# Side-chain substitutions in a nanobody against Csl4

The target is the archaeal exosome complex component Csl4.

Target sequence: MKQPGDVLASAMEYMPGKGVYEDNGELIAGVCGIVKEDTENMIISIEPSVSVPVEVKEGDKVFGKIQSVRDSMVSVEVLKVKGVKRSIGNYTVGTLHIAKMSKDFVSNIRELYQINDLIQATVIKAKPAIELTTSNGDDGVVYAKCDVTHDDLKIVDGKLWSEELRKVVNRKISKQYGKLQV

Starting nanobody, numbered sequentially rather than by an antibody scheme: EVQLLESGGGEVQPGGSLRLSCAASGFTFSTHIMSWYRQAPGKQREWVSYISILGKTKYAESVKGRFTISRDNAKNTLYLQMSSLRAEDTAVYYCAKNGGGRGPPSSEANVAVWGQGTLVTVKP

Modelled complex:
Amino acid sequence: MKQPGDVLASAMEYMPGKGVYEDNGELIAGVCGIVKEDTENMIISIEPSVSVPVEVKEGDKVFGKIQSVRDSMVSVEVLKVKGVKRSIGNYTVGTLHIAKMSKDFVSNIRELYQINDLIQATVIKAKPAIELTTSNGDDGVVYAKCDVTHDDLKIVDGKLWSEELRKVVNRKISKQYGKLQV
Amino acid sequence: EVQLLESGGGEVQPGGSLRLSCAASGFTFSTHIMSWYRQAPGKQREWVSYISILGKTKYAESVKGRFTISRDNAKNTLYLQMSSLRAEDTAVYYCAKNGGGRGPPSSEANVAVWGQGTLVTVKP
Repeated sequence: MKQPGDVLASAMEYMPGKGVYEDNGELIAGVCGIVKEDTENMIISIEPSVSVPVEVKEGDKVFGKIQSVRDSMVSVEVLKVKGVKRSIGNYTVGTLHIAKMSKDFVSNIRELYQINDLIQATVIKAKPAIELTTSNGDDGVVYAKCDVTHDDLKIVDGKLWSEELRKVVNRKISKQYGKLQV
Repeated sequence: EVQLLESGGGEVQPGGSLRLSCAASGFTFSTHIMSWYRQAPGKQREWVSYISILGKTKYAESVKGRFTISRDNAKNTLYLQMSSLRAEDTAVYYCAKNGGGRGPPSSEANVAVWGQGTLVTVKP
């Protein structure tokens, strides 16, 4: 695999093909990709190796990380669409509004989510901005650490438990907690 | 300064094998087509084989199936493995760096730099 700027061949031996340019007698990669050689015509080309971007769509289940917690919403870095092998390759943020977090009334977001929690969520709107919900029982926190001790939180009797604090820690727990499937 | 230093020549019996090496320096070896040529006594120099920058190989009909060209870009070295040698293979063998012009890589007109040669003698 070649990167832009890599020297590929002599311009005295090969013609530049797609993705290749000549500079000072050398043929240079102009894009990321795999070198292709046509020895019948003496052409060097680059076949681009960029992956097709993974798009987030309405109805998708996604994995994301809580970035910020505000009074009425959280921002979520969307990392991956569930069931799709490739990760989302660019910084993608969605909003999870307090009204969309649970079927039950929520008065304090911090009872459900904390910064750096890994959550499963469902996309309810993808354009012009991503809006999320965790109201169904499959969605919610799939991995968390204690904010104070940084210990992994474990499920004990259906609740998250900090072994260091010997305390229950409140979260909206996904049925998928501890069973990450990417 | 581009330098090509052949080695591995010598005397061999018919049916024998030799491996020629060519140590290259003074240029970026991996980005150039490399070739072997040979010149028998009293004859014109003739193309034997080339290897492209991606390792594609071509051979003169007279050596197909008997000779194998290879390159080691980490060692800047070109090889010619010769087997089933015949009396008519007796020649001075030259390592060649292509890049002297465009055209078929098997054309001597496209050679930019020649080595000094190494003699291979196949006894009758």

Nothing here comes from an experiment: every structure and every effect on binding is predicted.

## 1. S52R and R102N

In the starting nanobody, our first reference, Ser52 hydrogen-bonds to target Glu37, while Arg102 bonds to the backbone of target Ala11 and rests against Met15. Is binding tighter or looser after S52R and R102N?

Looser, by prediction, so the reference stays. The mutant has no reliable bound structure, but arginine may be too long to replace serine's close-range bond, and asparagine too short to replace arginine.

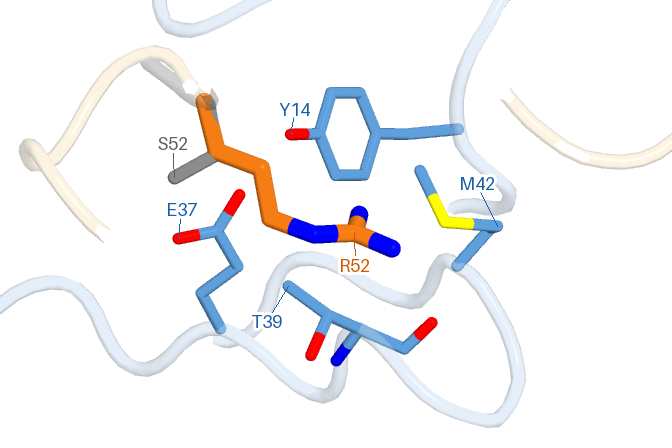
S52R overlaid on the reference pose, with the old side chain gray, the new one orange, and target Tyr14, Glu37, Thr39 and Met42 blue. The close-ups each come from a single predicted structure, whose polar contacts are dashed; the description keeps to bonds found in a majority of the models.

## 2. H32K and N98R

The binder's His32 grazes target Ser10 and Glu13, and its Asn98 just reaches that same glutamate. Do H32K and N98R disrupt association?

Yes, predicted association suffers, and the pair is dropped. No dependable pose shows why, but placing positive charges near a glutamate is evidently no guarantee of a useful salt bridge.

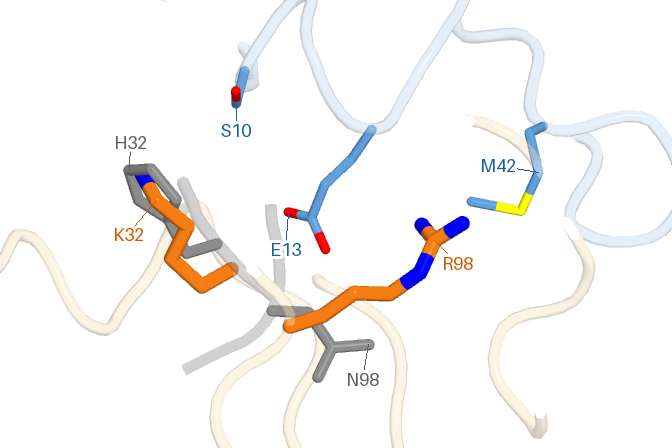
H32K and N98R with target Ser10, Glu13 and Met42.

## 3. I53L and L54D

In the binder's CDR2 loop, Ile53 lies against target Tyr14 and Ile44, and Leu54 against target Val35 and Glu37. Are I53L and L54D a gain-of-affinity pair?

No, they reduce predicted affinity and leave the placement uncertain. Aspartate would bring a negative charge beside Glu37 and withdraw hydrophobic cover from Val35, though the altered branching at 53 could also matter.

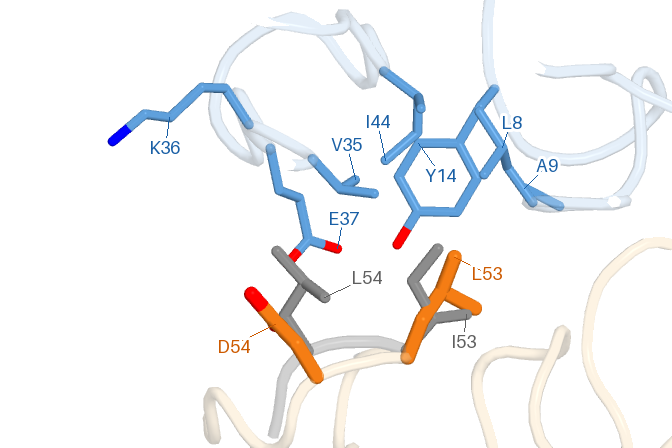
I53L and L54D overlaid on the reference pose, near target Tyr14, Val35, Glu37 and Ile44.

## 4. H32Y and I33N

In CDR1, beside the lightly engaged His32, Ile33 contacts target Glu13 and Tyr14 and makes a backbone hydrogen bond to the former. What should we expect from H32Y and I33N?

Probably improved binding, and this mutant becomes the reference. Tyr32 settles against target Ser10, while Asn33 keeps the backbone bond and adds hydrogen bonds to Glu13 and Tyr14. The binder's Arg102 picks up target Glu13, Tyr14 and Met42, as its Pro105 loses Met42. The added polar bonds may help, but neither substitution can be credited alone.

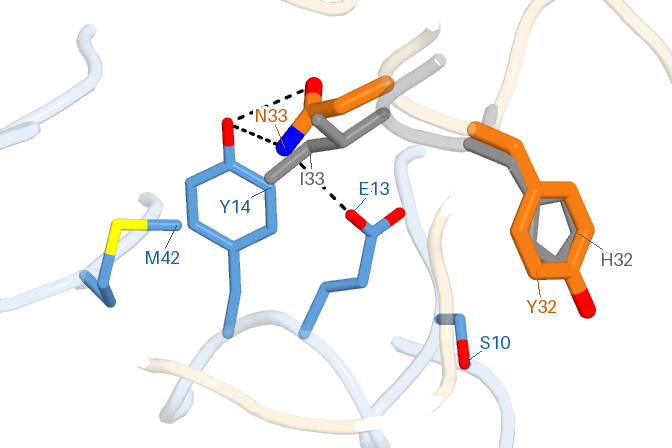
H32Y and I33N with target Ser10, Glu13, Tyr14 and Met42.

## 5. T31W and R102K

Binder Thr31 sits against target Val7, Leu8 and Ala9. Binder Arg102 now spans target Glu13, Tyr14, Met15 and Met42, besides bonding to Ala11. Do T31W and R102K tighten or loosen binding?

They loosen predicted binding sharply, and no convincing complex forms. Lysine keeps the charge but lacks arginine's flat, hydrogen-bonding guanidinium group, and tryptophan may be too bulky. Either could be responsible.

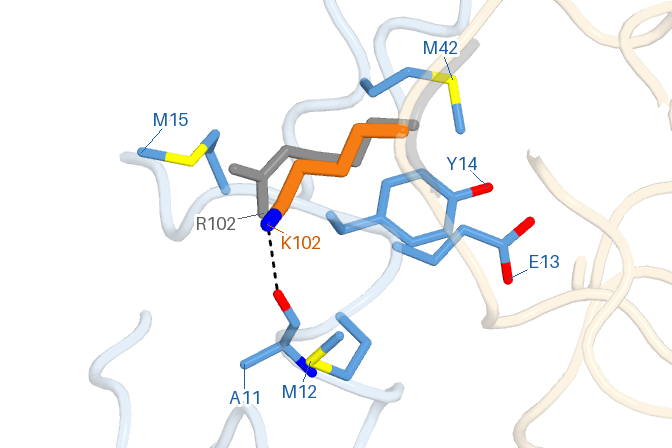
R102K with target Ala11 through Met15, and Met42.

## 6. L54Y and N98D

Binder Leu54 lies along the target strand at Val35, Lys36 and Glu37, while binder Asn98 brushes target Glu13. Is association disrupted by L54Y and N98D?

Yes, severely, according to the prediction. The new contacts are unresolved, but aspartate could repel Glu13, and a rigid tyrosine ring may not fit where leucine does.

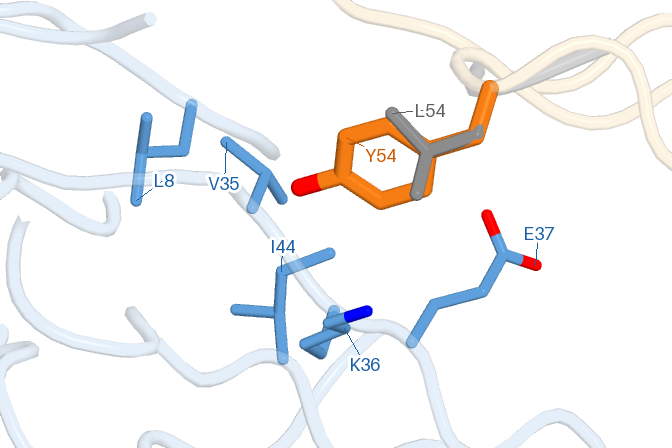
L54Y overlaid on the reference pose, near target Leu8, Val35, Lys36, Glu37 and Ile44.

## 7. N33L and G101F

Binder Asn33 hydrogen-bonds to target Glu13 and Tyr14, and Gly101 in CDR3 skims target Met12 and Glu13. Do N33L and G101F raise affinity?

No, computed affinity falls steeply, with no trustworthy pose. Leucine cannot make side-chain hydrogen bonds, but its shape may matter more, as may a large ring in place of a flexible glycine.

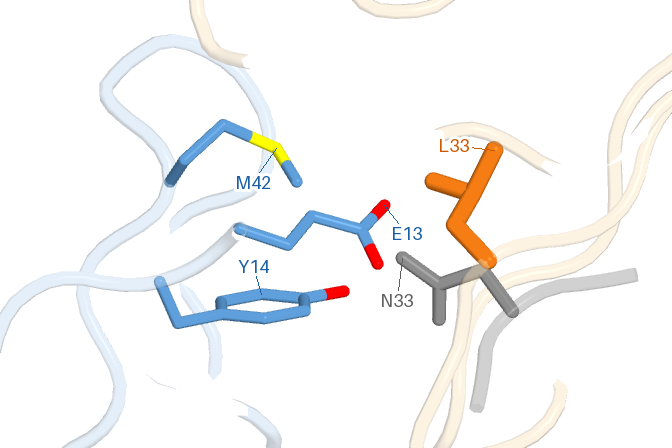
N33L with target Glu13, Tyr14 and Met42.

## 8. T31S and R102H

T31S removes a methyl group from the binder beside target Val7, Leu8 and Ala9, and R102H shortens the side chain that reaches target Ala11. What is the expected outcome?

Probably much weaker binding. The complex cannot be modelled with confidence, though histidine, shorter and mostly uncharged, seems a poor stand-in for arginine. Serine may also give up some packing.

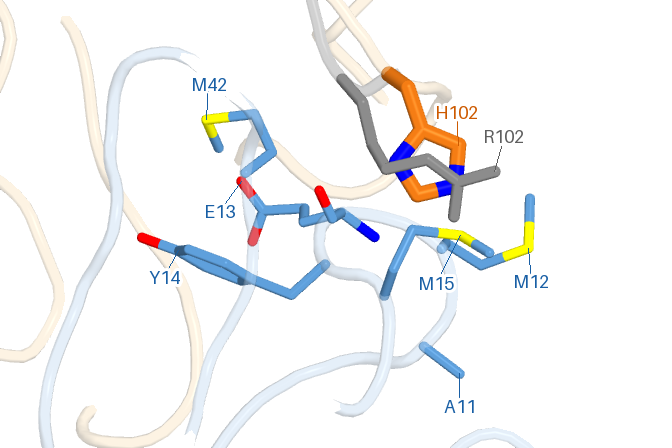
R102H with target Ala11 through Met15, and Met42.

## 9. T31L and R102Y

The same binder positions change again, with leucine facing target Val7 to Ala9 and tyrosine replacing the arginine along target Ala11 to Met15. Tighter or looser after T31L and R102Y?

Far looser in the prediction, and without a settled pose. Leucine looks chemically reasonable for its nonpolar neighbours, so suspicion falls on losing Arg102, although the pair does not isolate it.

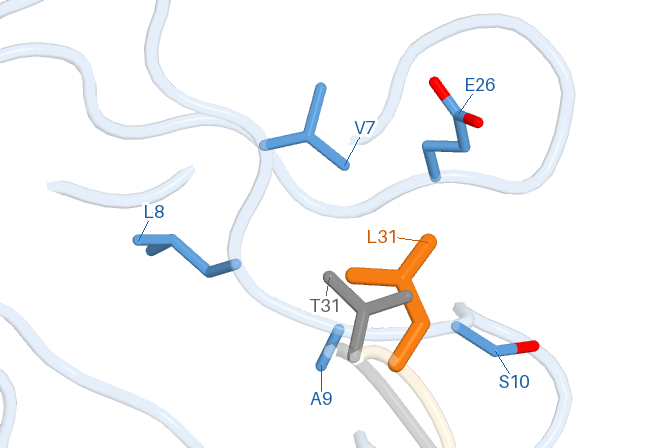
T31L with target Val7, Leu8, Ala9, Ser10 and Glu26.

## 10. G99H and R102I

Binder Gly99 makes glancing contact with Met12 and Glu13, on the target loop that binder Arg102 also holds. Do G99H and R102I interfere with association?

Yes, modelled association is badly disrupted, leaving no clear interface to inspect. Isoleucine's side chain cannot donate a hydrogen bond, and histidine may crowd CDR3 where glycine leaves room.

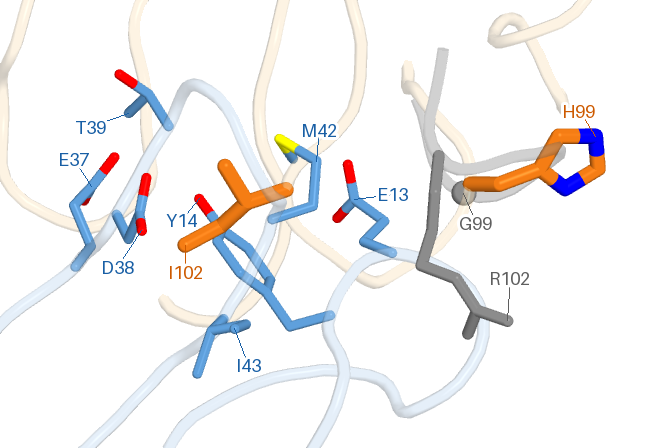
G99H and R102I overlaid on the reference pose, near target Glu13, Tyr14, Glu37, Thr39 and Met42.

## 11. N98Y and R102V

N98Y enlarges a binder residue at the edge of target Glu13, while R102V cuts back the arginine bonded to target Ala11. Does affinity gain from the exchange?

No, predicted affinity is greatly reduced. The binding geometry is uncertain, but valine presumably lacks the reach and polarity of arginine, and tyrosine at 98 offers no rescue.

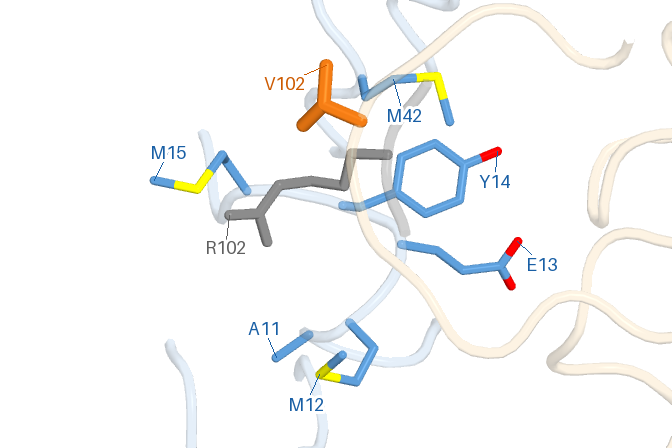
R102V overlaid on the reference pose, near target Ala11 through Met15, and Met42.

## 12. I53F and G101K

Binder Ile53 nestles among target Ala9, Tyr14 and Ile44, whereas binder Gly101 hardly meets target Met12 and Glu13. How are I53F and G101K expected to affect binding?

They probably diminish it greatly, and no credible pose emerges. Phenylalanine may overfill a space suited to isoleucine, though this mutant alone cannot separate that from the lysine's effect.

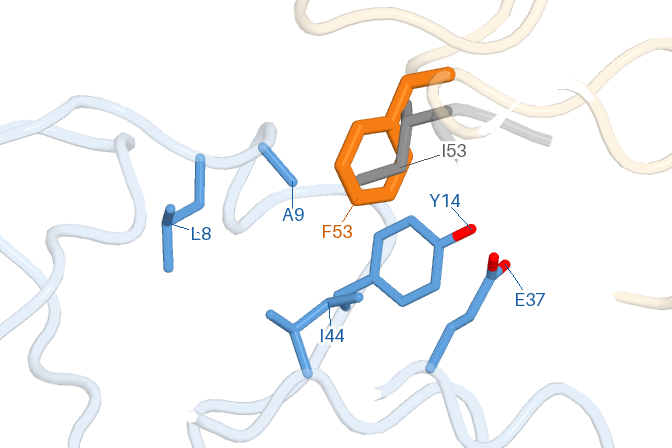
I53F with target Leu8, Ala9, Tyr14, Glu37 and Ile44.

## 13. Y32L and L54N

Binder Tyr32 leans on target Ser10, and binder Leu54 covers target Val35 to Glu37. Is the grip tighter or looser with Y32L and L54N?

It is predicted to be much looser, with the contacts undetermined. Asparagine is close to leucine in size but polar, so it may cover Val35 poorly. Losing the ring at 32 could add to the cost.

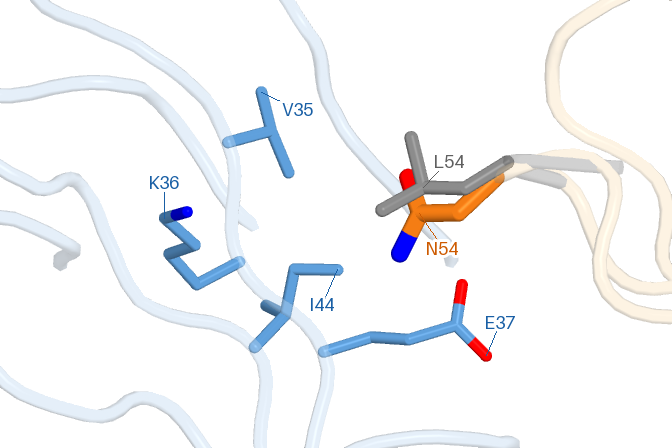
L54N overlaid on the reference pose, near target Val35, Lys36, Glu37 and Ile44.

## 14. T31I and Y32H

The reference is still mutant 4, with Thr31 against target Val7, Leu8 and Ala9, and Tyr32 against target Ser10. Do T31I and Y32H disrupt association?

No, predicted association is promoted, and both carry forward. Ile31 touches the same nonpolar residues, which plausibly suit it better than they suit threonine. The restored His32 hydrogen-bonds to target Glu13, while binder Leu54 loses target Lys36. Either substitution, or both, may supply the gain.

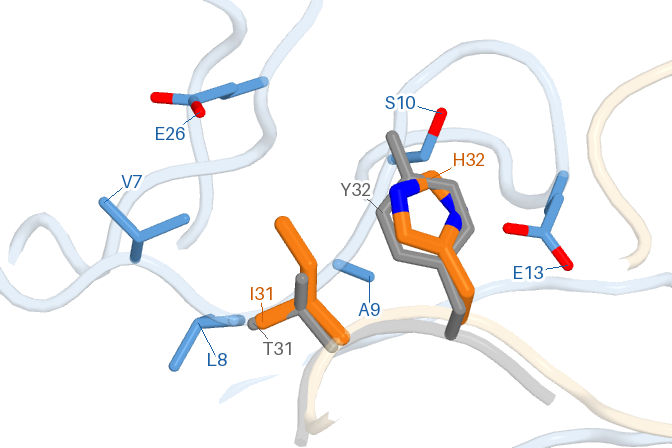
T31I and Y32H with target Val7, Leu8, Ala9, Ser10 and Glu13.

## 15. Y50R and N98T

Binder Tyr50 only brushes target Tyr14, Glu37 and Met42, and binder Asn98 is similarly peripheral to target Glu13. Are Y50R and N98T affinity-raising substitutions?

No, together they cut computed affinity heavily and yield no reliable pose. Such faint original contacts do not explain the loss. These residues may instead help shape the binder's own loops.

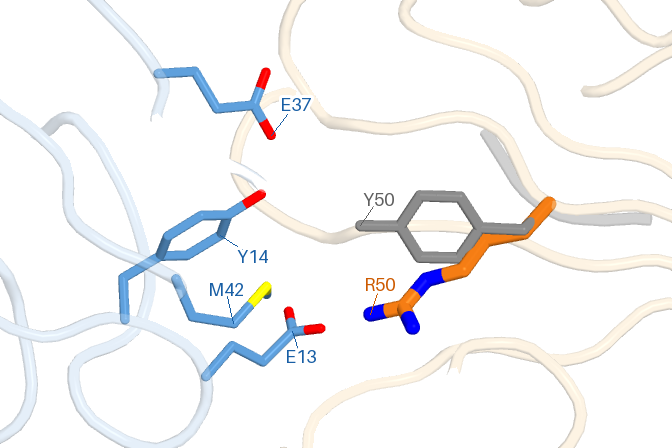
Y50R with target Glu13, Tyr14, Glu37 and Met42.

## 16. Y50F and K56T

Y50F removes the hydroxyl from that same binder tyrosine. K56T replaces a lysine that touches and hydrogen-bonds to target Thr39. What is the likely effect?

Binding is predicted to improve, giving a new reference. Thr56 stays against Thr39 and bonds to target Glu37, while Phe50 has no consistent target contact. Binder Leu54 regains target Lys36, and Arg102 trades target Met42 for Met12. Binder Ile31 and Asn33 lose packing against target Ala9 and Glu13, respectively. A short hydroxyl side chain may suit Glu37, though Phe50 could contribute indirectly.

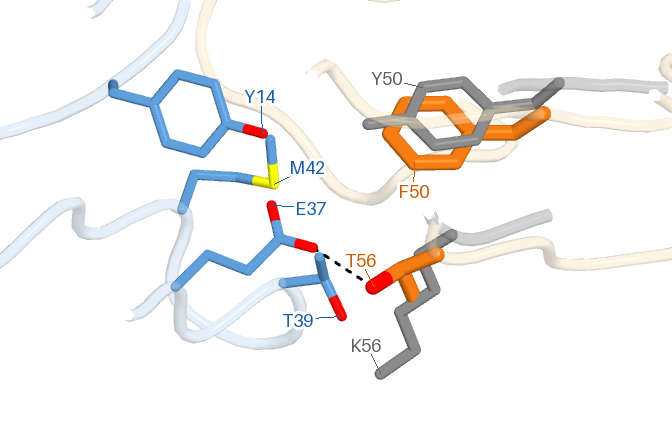
Y50F and K56T with target Tyr14, Glu37, Thr39 and Met42.

## 17. N33I and G101K

Binder Asn33 still hydrogen-bonds to target Glu13 and Tyr14, and binder Gly101 remains on the fringe of target Met12 and Glu13. Tighter or looser binding after N33I and G101K?

Tighter, by prediction, and both are kept. Ile33 gives up the side-chain bonds but retains the backbone bond and presses against Glu13 and Tyr14. Lys101 merely grazes Met12. Binder Ile53 gains a backbone hydrogen bond to Tyr14, and Asn98 closes onto Glu13. Binder Arg102 shifts its packing to target Ala11, leaving Glu13, Tyr14 and Met15.

Asparagine and isoleucine have each featured in a gain at 33, so the preference may depend on their surroundings. Lys101 being tolerated also points toward I53F as the problem in mutant 12.

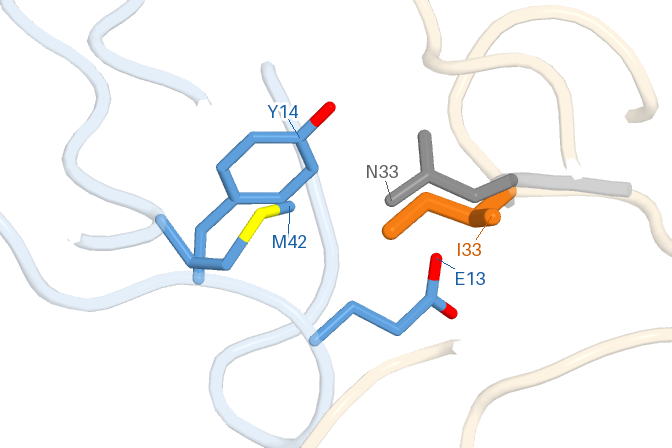
N33I with target Glu13, Tyr14 and Met42.

## 18. T56N and P105M

Binder Thr56 bonds to target Glu37 and touches Thr39, while binder Pro105 again rests on target Met42. Do T56N and P105M disturb association?

Yes, predicted association is far weaker, and neither is kept. Asn56 preserves threonine's contacts, and Met105 reaches target Glu13 as well as Met42, so the local contacts do not explain it. Elsewhere, binder Arg102 loses its packing against target Ala11, and binder Asn110 loses a hydrogen bond to the backbone of target Met12. Removing proline's constraint may unsettle CDR3.

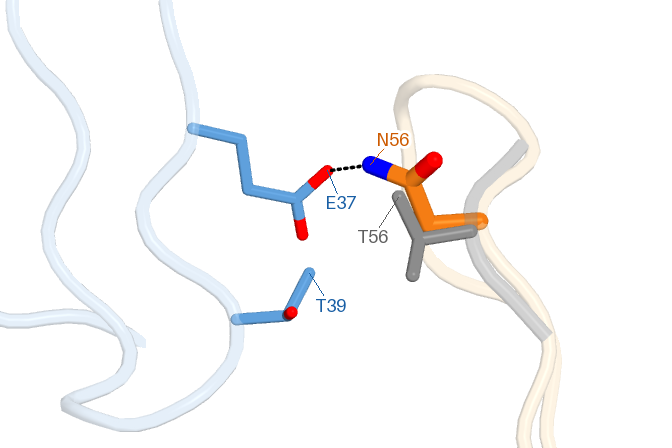
T56N with target Glu37 and Thr39.

## What Csl4 wants from a binder

The best design is mutant 17, predicted to bind far better than the start. Its net substitutions are T31I, Y50F, K56T and G101K.

Final sequence: EVQLLESGGGEVQPGGSLRLSCAASGFTFSIHIMSWYRQAPGKQREWVSFISILGTTKYAESVKGRFTISRDNAKNTLYLQMSSLRAEDTAVYYCAKNGGKRGPPSSEANVAVWGQGTLVTVKP

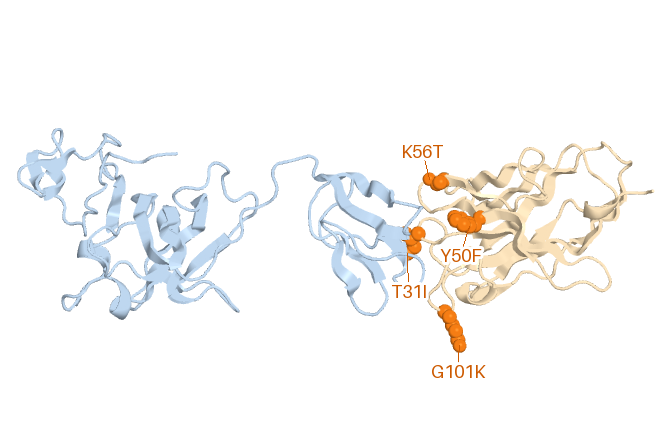
The final complex, with the target pale blue, the binder pale orange and side chains that differ from the start as orange spheres.

In CDR1, the predictions favor isoleucine at 31 against target Leu8, histidine at 32 bonding to target Glu13, and isoleucine at 33 against Glu13 and Tyr14. Asparagine also serves at 33, where both residues make the backbone bond.

In CDR2, they favor medium-sized aliphatic side chains: Ile53 against target Tyr14 and Ile44, and Leu54 along target Val35 to Glu37. The small hydroxyl residues Ser52 and Thr56 bond to that glutamate, and binder Lys58 forms a salt bridge with target Glu40.

In CDR3, they favor keeping Arg102, which bonds to the backbone of target Ala11 and, in the final model, forms a salt bridge with target Glu22. Every mutant replacing it fares worse, although each carries a second substitution. Binder Asn98, Pro105 and Asn110 complete the interface at target Glu13, Met42 and Met12, respectively.

With the same caution about paired substitutions, the predictions discourage aromatic rings at 53 or 54, polar residues at 54, replacing Asn98 or Pro105, and adding arginine simply because a target glutamate lies nearby.